# Nanobody design against a Hymenobacter RelE/ParE family toxin

The target was a type II toxin-antitoxin system RelE/ParE family toxin from Hymenobacter.

Target sequence: MSDSNGQIRSLKIYGDEFWTFYNKQNQKIQDRILWTFRLIREIPVVPEKYLKHLTGTVGLYEIRISAGSDIFRIFCFFDEGRLVIVLNGFQKKTQKTPPNEIERAERLRKQYYEDKAK

Starting nanobody, numbered sequentially along the chain like the target: QVQLQESGGGLVQAGDSLRLSCAASGRLFKINRMGWFRQAPGKEREFVAASGRKEFAEDSVKGRFTISRNNAKNTVYLQMNSLKPEDTAVYYCVAIQYSPDSSKGLWDINYYWGQGTQVTVSS

Backbone model:
């Protein structure tokens, strides 16, 4: 039985930027995001189709969501204690990840650690 | 804590209908999604339908199953028509809630599951 007892990671959302993105999406996309978050919390080895290291970064990962031809990415990183911190999300409109979205994720991660240290 | 109570399961014959209900109780602030998953013997739990701003059902049951939600009662319903033996499973209600963490700028996503209700469809 898969249930709340199967969780091996915590997943939390930092700040408001993810919510701004999320609330603009239709319900199908919102539900796929939430389902993918559940998988990341529960399965020991998350397939790369759902979660992959972002090449060229130190410790940023992308959560990968698709619906038909629409492609979405949500940036996150791992903190201590098997904790996934979700930062920002966007719709991917080209093959290349927009550099400004990476910069946003890095800024948010820095802010997260500054807040944590307080 | 949110508690979910499913009801309406049972033993029926192929072609019959059933209506499942799931009522949420406890700390009921901002339940953002309610829905249904099912798990057949020896299979992984699979999504059936969810209700939020709109209703959405998995393709394998679309046209036969209809989800509806009464937000005032925090209750979701699954109307299952034209049942087939393949629909035999334990049906789990799920509620998803976003809440602020006590920590600086963090949000939790909480998943609440019912204990399940058995639906058995005999040929």
């Amino acid at each position: 039985m898969s249930d709340s007892n199967g969780q091996i990671r915590s997943l939390k959302i930092y700040g408001d930027e993810f919510w701004t993105f999320y609330n603009k999406q239709n319900q199908k996309i919102q539900d796929r995001i939430l389902w993918t978050f559940r998988l990341i919390r529960e399965i020991p080895v998350v397939p790369e189709k759902y979660l992959k290291h972002l090449t060229g970064t130190v410790g940023l990962y992308e959560i990968r969501i698709s619906a038909g031809s629409d492609i979405f990415r949500i940036f996150c990183f791992f903190d201590e204690g098997r904790l996934v911190i979700v930062l920002n999300g966007f719709q991917k409109k080209t093959q290349k990840t927009p550099p400004n979205e990476i910069e946003r994720a890095e800024r948010l991660r820095k802010q997260y650690y500054e807040d944590k240290a307080k | 804590q949110v508690q979910l109570q499913e009801s309406g399961g049972g033993l029926v014959q192929a072609g019959d209908s059933l209506r499942l209900s799931c009522a949420a109780s406890g700390r009921l602030f901002k339940i953002n999604r309610m829905g249904w998953f099912r798990q057949a013997p020896g299979k992984e739990r699979e999504f059936v339908a969810a209700s939020g701003r709109k209703e959405f059902a998995e393709d394998s049951v679309k046209g036969r199953f209809t989800i509806s939600r009464n937000n005032a009662k925090n209750t979701v319903y699954l109307q299952m028509n034209s049942l087939k033996p393949e629909d035999t499973a334990v049906y789990y209600c799920v509620a998803i809630q976003y809440s602020p963490d006590s920590s600086k700028g963090l949000w939790d996503i909480n998943y609440y599951w019912g204990q399940g209700t058995q639906v058995t469809v005999s040929s």

Nothing was tested in the laboratory, and all structures and effects on binding are computed predictions.

## CDR3 at the target's C-terminus and helical face

Step 1 was K104R, and in a word its predicted effect was neutral. In the parent, the starting nanobody, Lys104 of CDR3 lay against target Asp115 and Lys118 at the end of the chain and hydrogen-bonded to their backbone. Arginine kept the positive charge but only grazed target Tyr14 and Asp115, and a backbone hydrogen bond between binder Arg53 and target Gln27 also disappeared. That these losses cost so little suggested that the contacts with the target's tail were dispensable. The change was not kept.

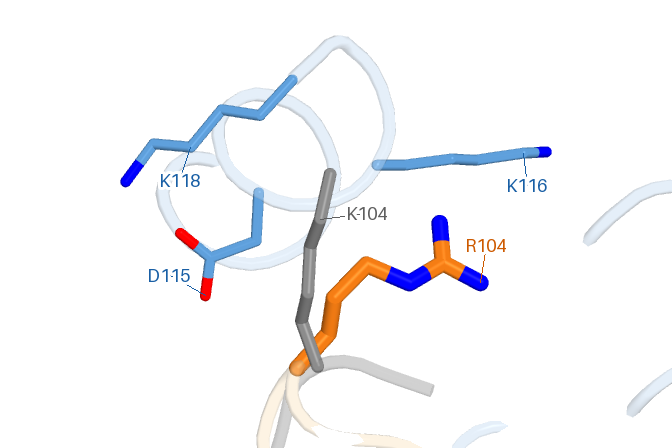
K104R near target Asp115, Lys116 and Lys118, with the old side chain in gray, the new one in orange and the target's residues in blue. The close-ups each come from a single predicted structure, whose polar contacts are dashed; the text goes by what most predictions agree on, which may be fewer bonds.

In step 2, the Y111N variant was predicted to bind the target far worse. Tyr111, also in CDR3, rested against target Arg38 and Arg41 and hydrogen-bonded to the backbone of Leu34, all on one helix. With asparagine, the nanobody could not be placed reliably on the target. Asparagine can form hydrogen bonds, but it was probably too short to reach the same backbone, and it offered no ring for the arginines to lie against. Tyr111 stayed.

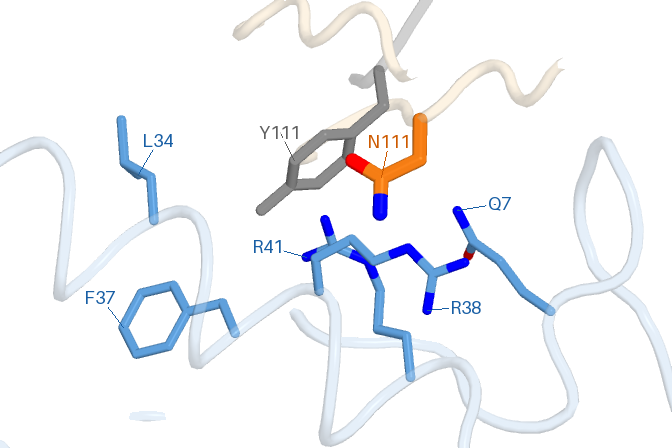
Y111N with target Leu34, Phe37, Arg38 and Arg41.

## CDR2 and CDR3 along the target helix

Predicted binding with F56N, step 3, improved greatly. Phe56 in CDR2 had touched only target Lys28. Asn56 kept that contact, added one with Gln27 and formed a hydrogen bond to Asp31. This end of the target helix is polar and charged, so a small amide able to donate a hydrogen bond plausibly suited it better than a nonpolar ring.

Contacts shifted elsewhere too. Binder Arg33 settled against target Gln27 and binder Ile109 against target Trp19, while binder Tyr98 and Trp113 drew away from target Leu34 and Asp3, respectively. The F56N variant became the parent.

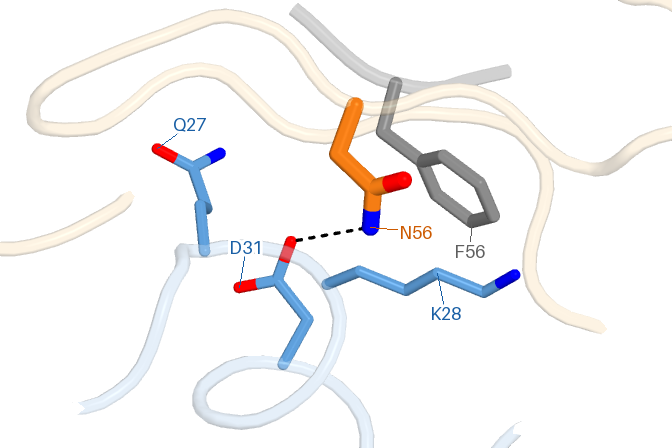
F56N with target Gln27, Lys28 and Asp31.

On the prediction for step 4, Y111F would make binding weaker. Phenylalanine preserved the packing that binder Tyr111 had in this parent, against target Leu34, Arg38 and Arg41. Without the hydroxyl, however, it could not hydrogen-bond to the Leu34 backbone. The penalty was clear but smaller than that of asparagine in step 2, which suggested that the ring and the hydroxyl each contributed. The change was discarded.

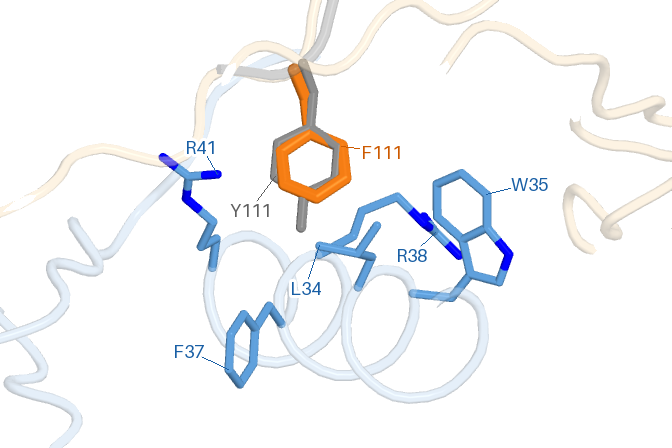
Y111F with target Leu34, Trp35, Arg38 and Arg41.

Step 5 was N56Y, whose computed effect is best summed up as much worse. Like the original phenylalanine, Tyr56 touched only target Lys28. The contact of Asn56 with Gln27 and its hydrogen bond to Asp31 were gone, as was a backbone hydrogen bond between binder Ala50 and target Gln27. A polar group alone was evidently not enough, probably because the tyrosine hydroxyl sits at the far end of a rigid ring, out of position for Asp31. The parent kept Asn56.

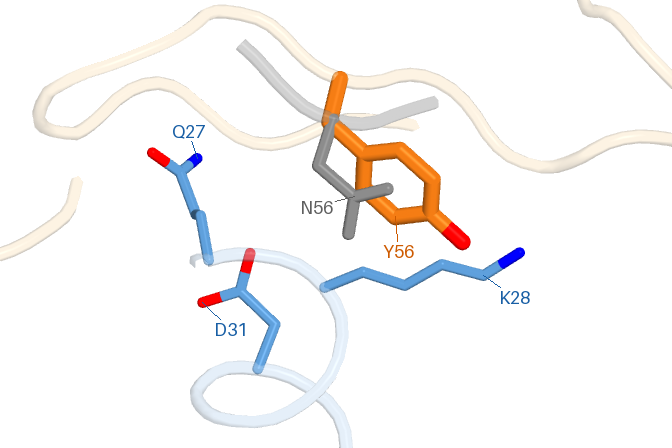
N56Y with target Gln27, Lys28 and Asp31.

## CDR3 at the target's aromatic and aliphatic side chains

The Y98F variant of step 6 was predicted to bind about as well as the parent. Binder Tyr98 in CDR3 sat against target Trp19 and Tyr22 and hydrogen-bonded to the latter. Phe98 gave up that bond, stayed against both rings and also reached target Leu34, while binder Ile109 lost touch with Trp19 and Leu34. The hydroxyl therefore seemed to matter less here than at position 111, where the same substitution had carried a cost. With no gain, the change was not adopted.

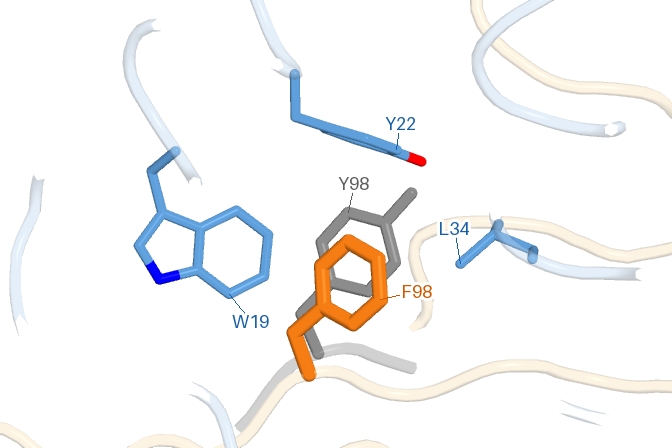
Y98F with target Trp19, Tyr22 and Leu34.

Modelled binding with I109H, step 7, worsened sharply. Ile109 in CDR3 nestled among target Ile13, Trp19, Leu34 and Phe37, a nonpolar cluster where a strand meets the helices, and its backbone hydrogen-bonded to target Arg41. The histidine variant yielded no dependable complex, so its contacts could not be read. A flat, polar imidazole was probably a poor match in both shape and chemistry for a site that had held a branched hydrocarbon. Ile109 was retained.

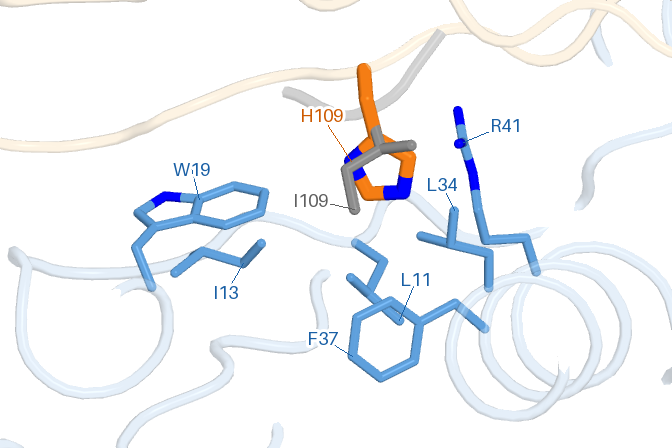
I109H with target Ile13, Trp19, Leu34, Phe37 and Arg41.

According to the prediction for step 8, Y111R would make binding much weaker. The parent's Tyr111 hydrogen-bonded to the backbone of target Leu34 and lay against Leu34, Arg38 and Arg41, whereas the variant's position on the target was left uncertain. Arginine is long and a good hydrogen-bond donor, but it removed the aromatic ring and would have brought a positive charge next to the target's arginines. Either could have contributed, and the change was rejected.

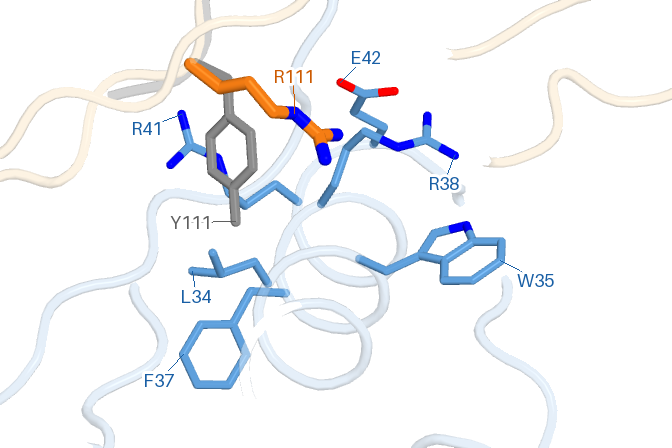
Y111R laid onto the parent's pose, with target Leu34, Arg38, Arg41 and Glu42.

Step 9 was I109T, and the predicted verdict, in brief, was far worse. Thr109 kept the contact with target Ile13 and the backbone hydrogen bond to Arg41. It also packed against target Leu11 and added hydrogen bonds to the Leu11 backbone and to Arg41, but it no longer touched Trp19, Leu34 or Phe37. Nearby, binder Tyr98 parted from target Tyr22 and binder Tyr111 lost its packing on Leu34, although binder Arg33 and Tyr98 picked up Leu34 and the binder's own Phe37 met target Arg38.

The new hydrogen bonds did not make up for the losses. Together with histidine, threonine suggested that this position needed a nonpolar side chain large enough to fill the cluster. The parent was unchanged.

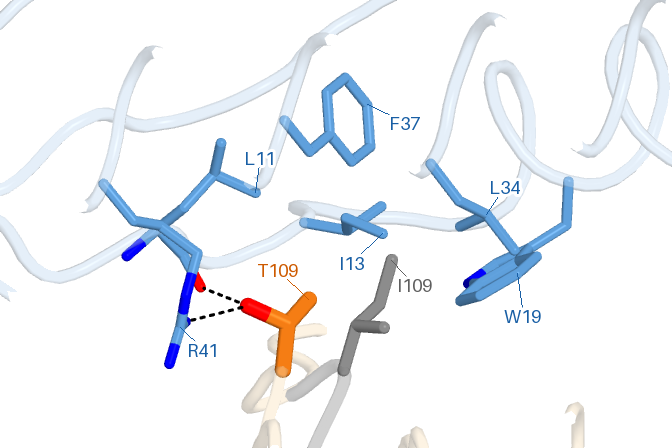
I109T with target Leu11, Ile13, Trp19, Leu34, Phe37 and Arg41.

## CDR2 and CDR1 around target Gln27

In step 10, the K54G variant was predicted to bind the target better. Lys54 in CDR2 had engaged the target only through a backbone hydrogen bond to Gln27, and Gly54 made the same bond, so the contacts did not explain the gain. Glycine may have let the loop adopt a less strained shape, or removing a positive charge in the region of target Lys28 may have helped. K54G was carried forward with F56N in the new parent.

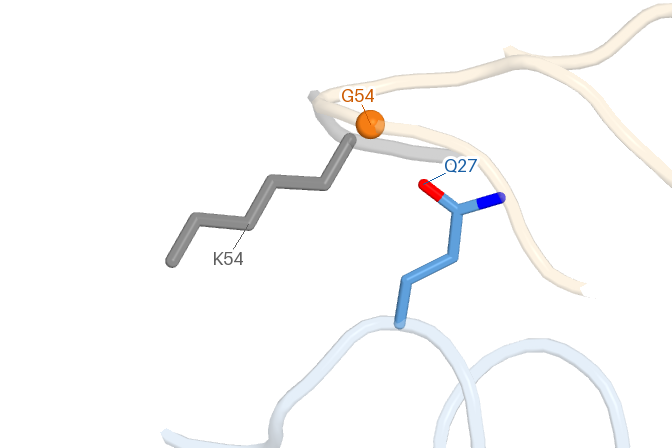
K54G with target Gln27.

Computed binding with R33V, step 11, deteriorated severely. Arg33 in CDR1 had lain against target Gln27, hydrogen-bonded to Gln30 and formed a salt bridge with Asp31. With valine, no trustworthy binding arrangement emerged. A short, nonpolar side chain can supply neither the charge nor the hydrogen bond, which suggested that Arg33 anchored the nanobody on this polar stretch of helix. The change was dropped.

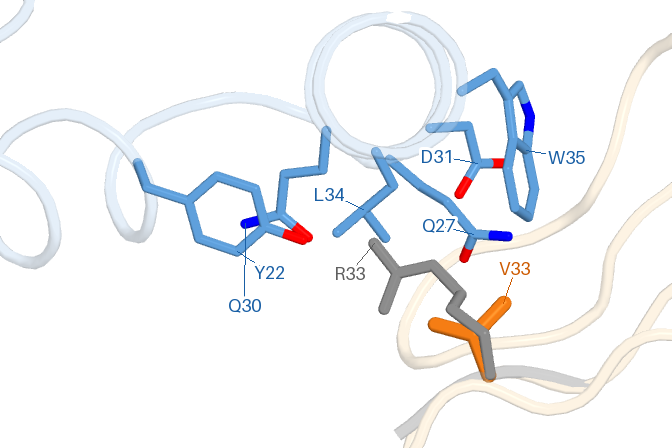
R33V laid onto the parent's pose, with target Gln27, Gln30 and Asp31.

## The CDR3 tyrosines

Step 12 applied Y98F to the parent that now carried Gly54, and on this prediction it would leave binding about the same. As in step 6, binder Phe98 stayed against target Trp19 and Tyr22, lost the hydrogen bond to Tyr22 and gained Leu34, while binder Ile109 slipped away from Trp19 and Leu34. The matching result in both backgrounds supported the view that the hydroxyl was optional. Tyr98 remained in place.

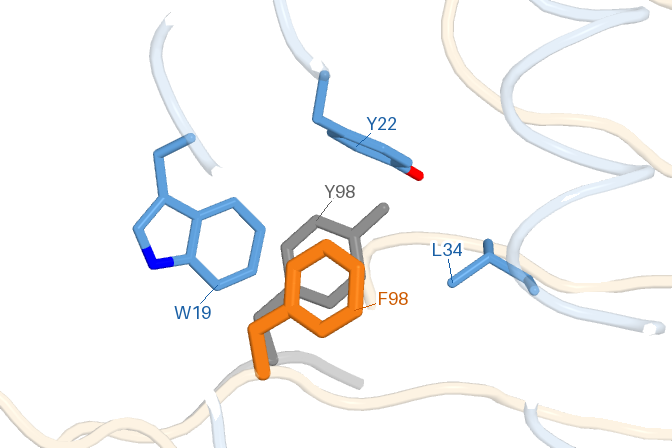
Y98F with target Trp19, Tyr22 and Leu34.

Step 13 revisited Y111R in the same parent, and the predicted result can be summed up as much worse. Here binder Tyr111 touched target Trp35 as well as Leu34, Arg38 and Arg41, and still hydrogen-bonded to the Leu34 backbone. The arginine variant again could not be positioned with any certainty. The glycine in CDR2 evidently did not offset the loss of this tyrosine, and the change was set aside.

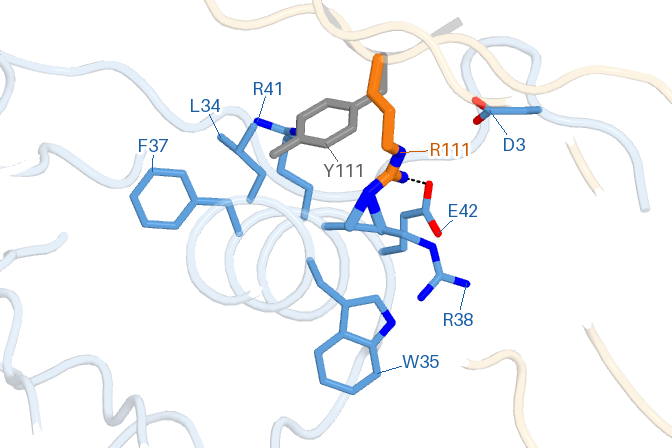
Y111R with target Leu34, Trp35, Arg38, Arg41 and Glu42.

The Y98R variant of step 14 was expected to bind the target far more weakly. Binder Arg98 still touched target Trp19 but lost both the packing and the hydrogen bond that tyrosine had made with Tyr22. Binder Ile96 and Tyr111 also lost contact with target Trp35, Tyr111 lost its packing on Leu34, and binder Arg45 came close to the like-charged target Arg38. Because phenylalanine had been tolerated, the missing hydrogen bond was an unlikely cause. More probably, a flexible, charged side chain could not replace a ring against the target's aromatic residues. The change was not kept.

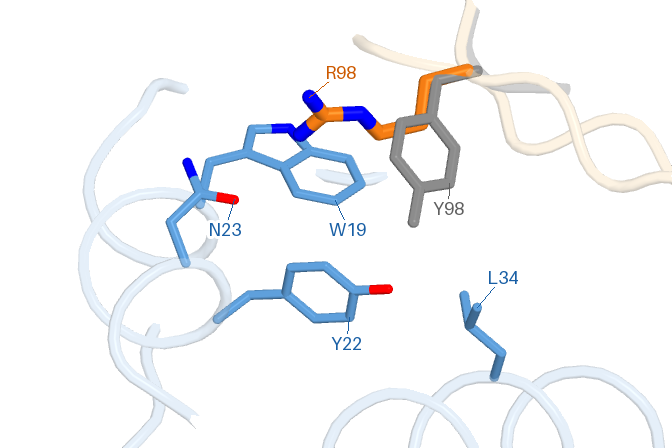
Y98R with target Trp19, Tyr22, Asn23 and Leu34.

Predicted binding with Y111K, step 15, fell steeply. Replacing binder Tyr111 removed the side chain that had spanned target Leu34, Trp35, Arg38 and Arg41 and bonded to the Leu34 backbone, and no credible complex was obtained. Repulsion between lysine and the target's arginines may have played a part, but uncharged asparagine had also fared very poorly. The common factor was the loss of the aromatic ring. Tyr111 was retained.

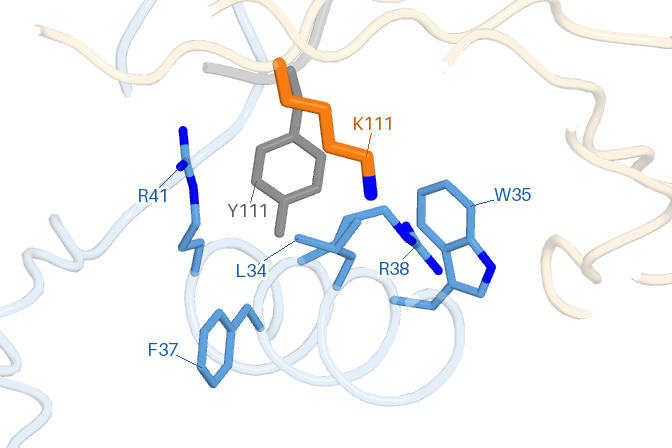
Y111K laid onto the parent's pose, with target Leu34, Trp35, Arg38 and Arg41.

## The assembled interface

The best design carried K54G+F56N, both in CDR2. It was predicted to bind far better than the starting nanobody, and its interface was modelled with confidence.

Final sequence: QVQLQESGGGLVQAGDSLRLSCAASGRLFKINRMGWFRQAPGKEREFVAASGRGENAEDSVKGRFTISRNNAKNTVYLQMNSLKPEDTAVYYCVAIQYSPDSSKGLWDINYYWGQGTQVTVSS

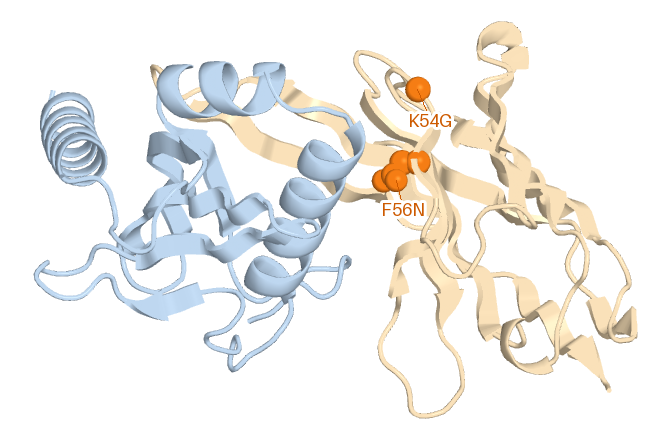
The whole final complex, with the target in pale blue, the binder in pale orange and the side chains changed by K54G+F56N as orange spheres.

## What the target wants from a binder

At the polar patch formed by target Gln27, Lys28, Gln30 and Asp31, the predictions favored side chains able to pair with Asp31: a long, positive arginine at binder position 33 and a compact asparagine at 56. They also favored glycine over lysine at 54, where only the backbone made contact.

On the adjoining surface, they favored well-fitted packing from CDR3. Binder position 109 did best with nonpolar isoleucine among target Ile13, Trp19, Leu34 and Phe37. Position 98 called for an aromatic ring against target Trp19 and Tyr22, with or without a hydroxyl. Position 111 called for tyrosine, with its ring against target Arg38 and Arg41 and its hydroxyl bonded to the Leu34 backbone. Position 104 accepted either lysine or arginine. Binder residues 105 to 108 and Asp101 engaged the target's strand around Lys12 and Ile13 through backbone hydrogen bonds, packing and salt bridges, but were never varied, so their importance was untested.

The predictions argued against aromatic rings at binder position 56, a short nonpolar residue at 33, arginine at 98 and any replacement tried at 111, especially the non-aromatic ones. They also disfavored polar residues at 109, even one that added hydrogen bonds.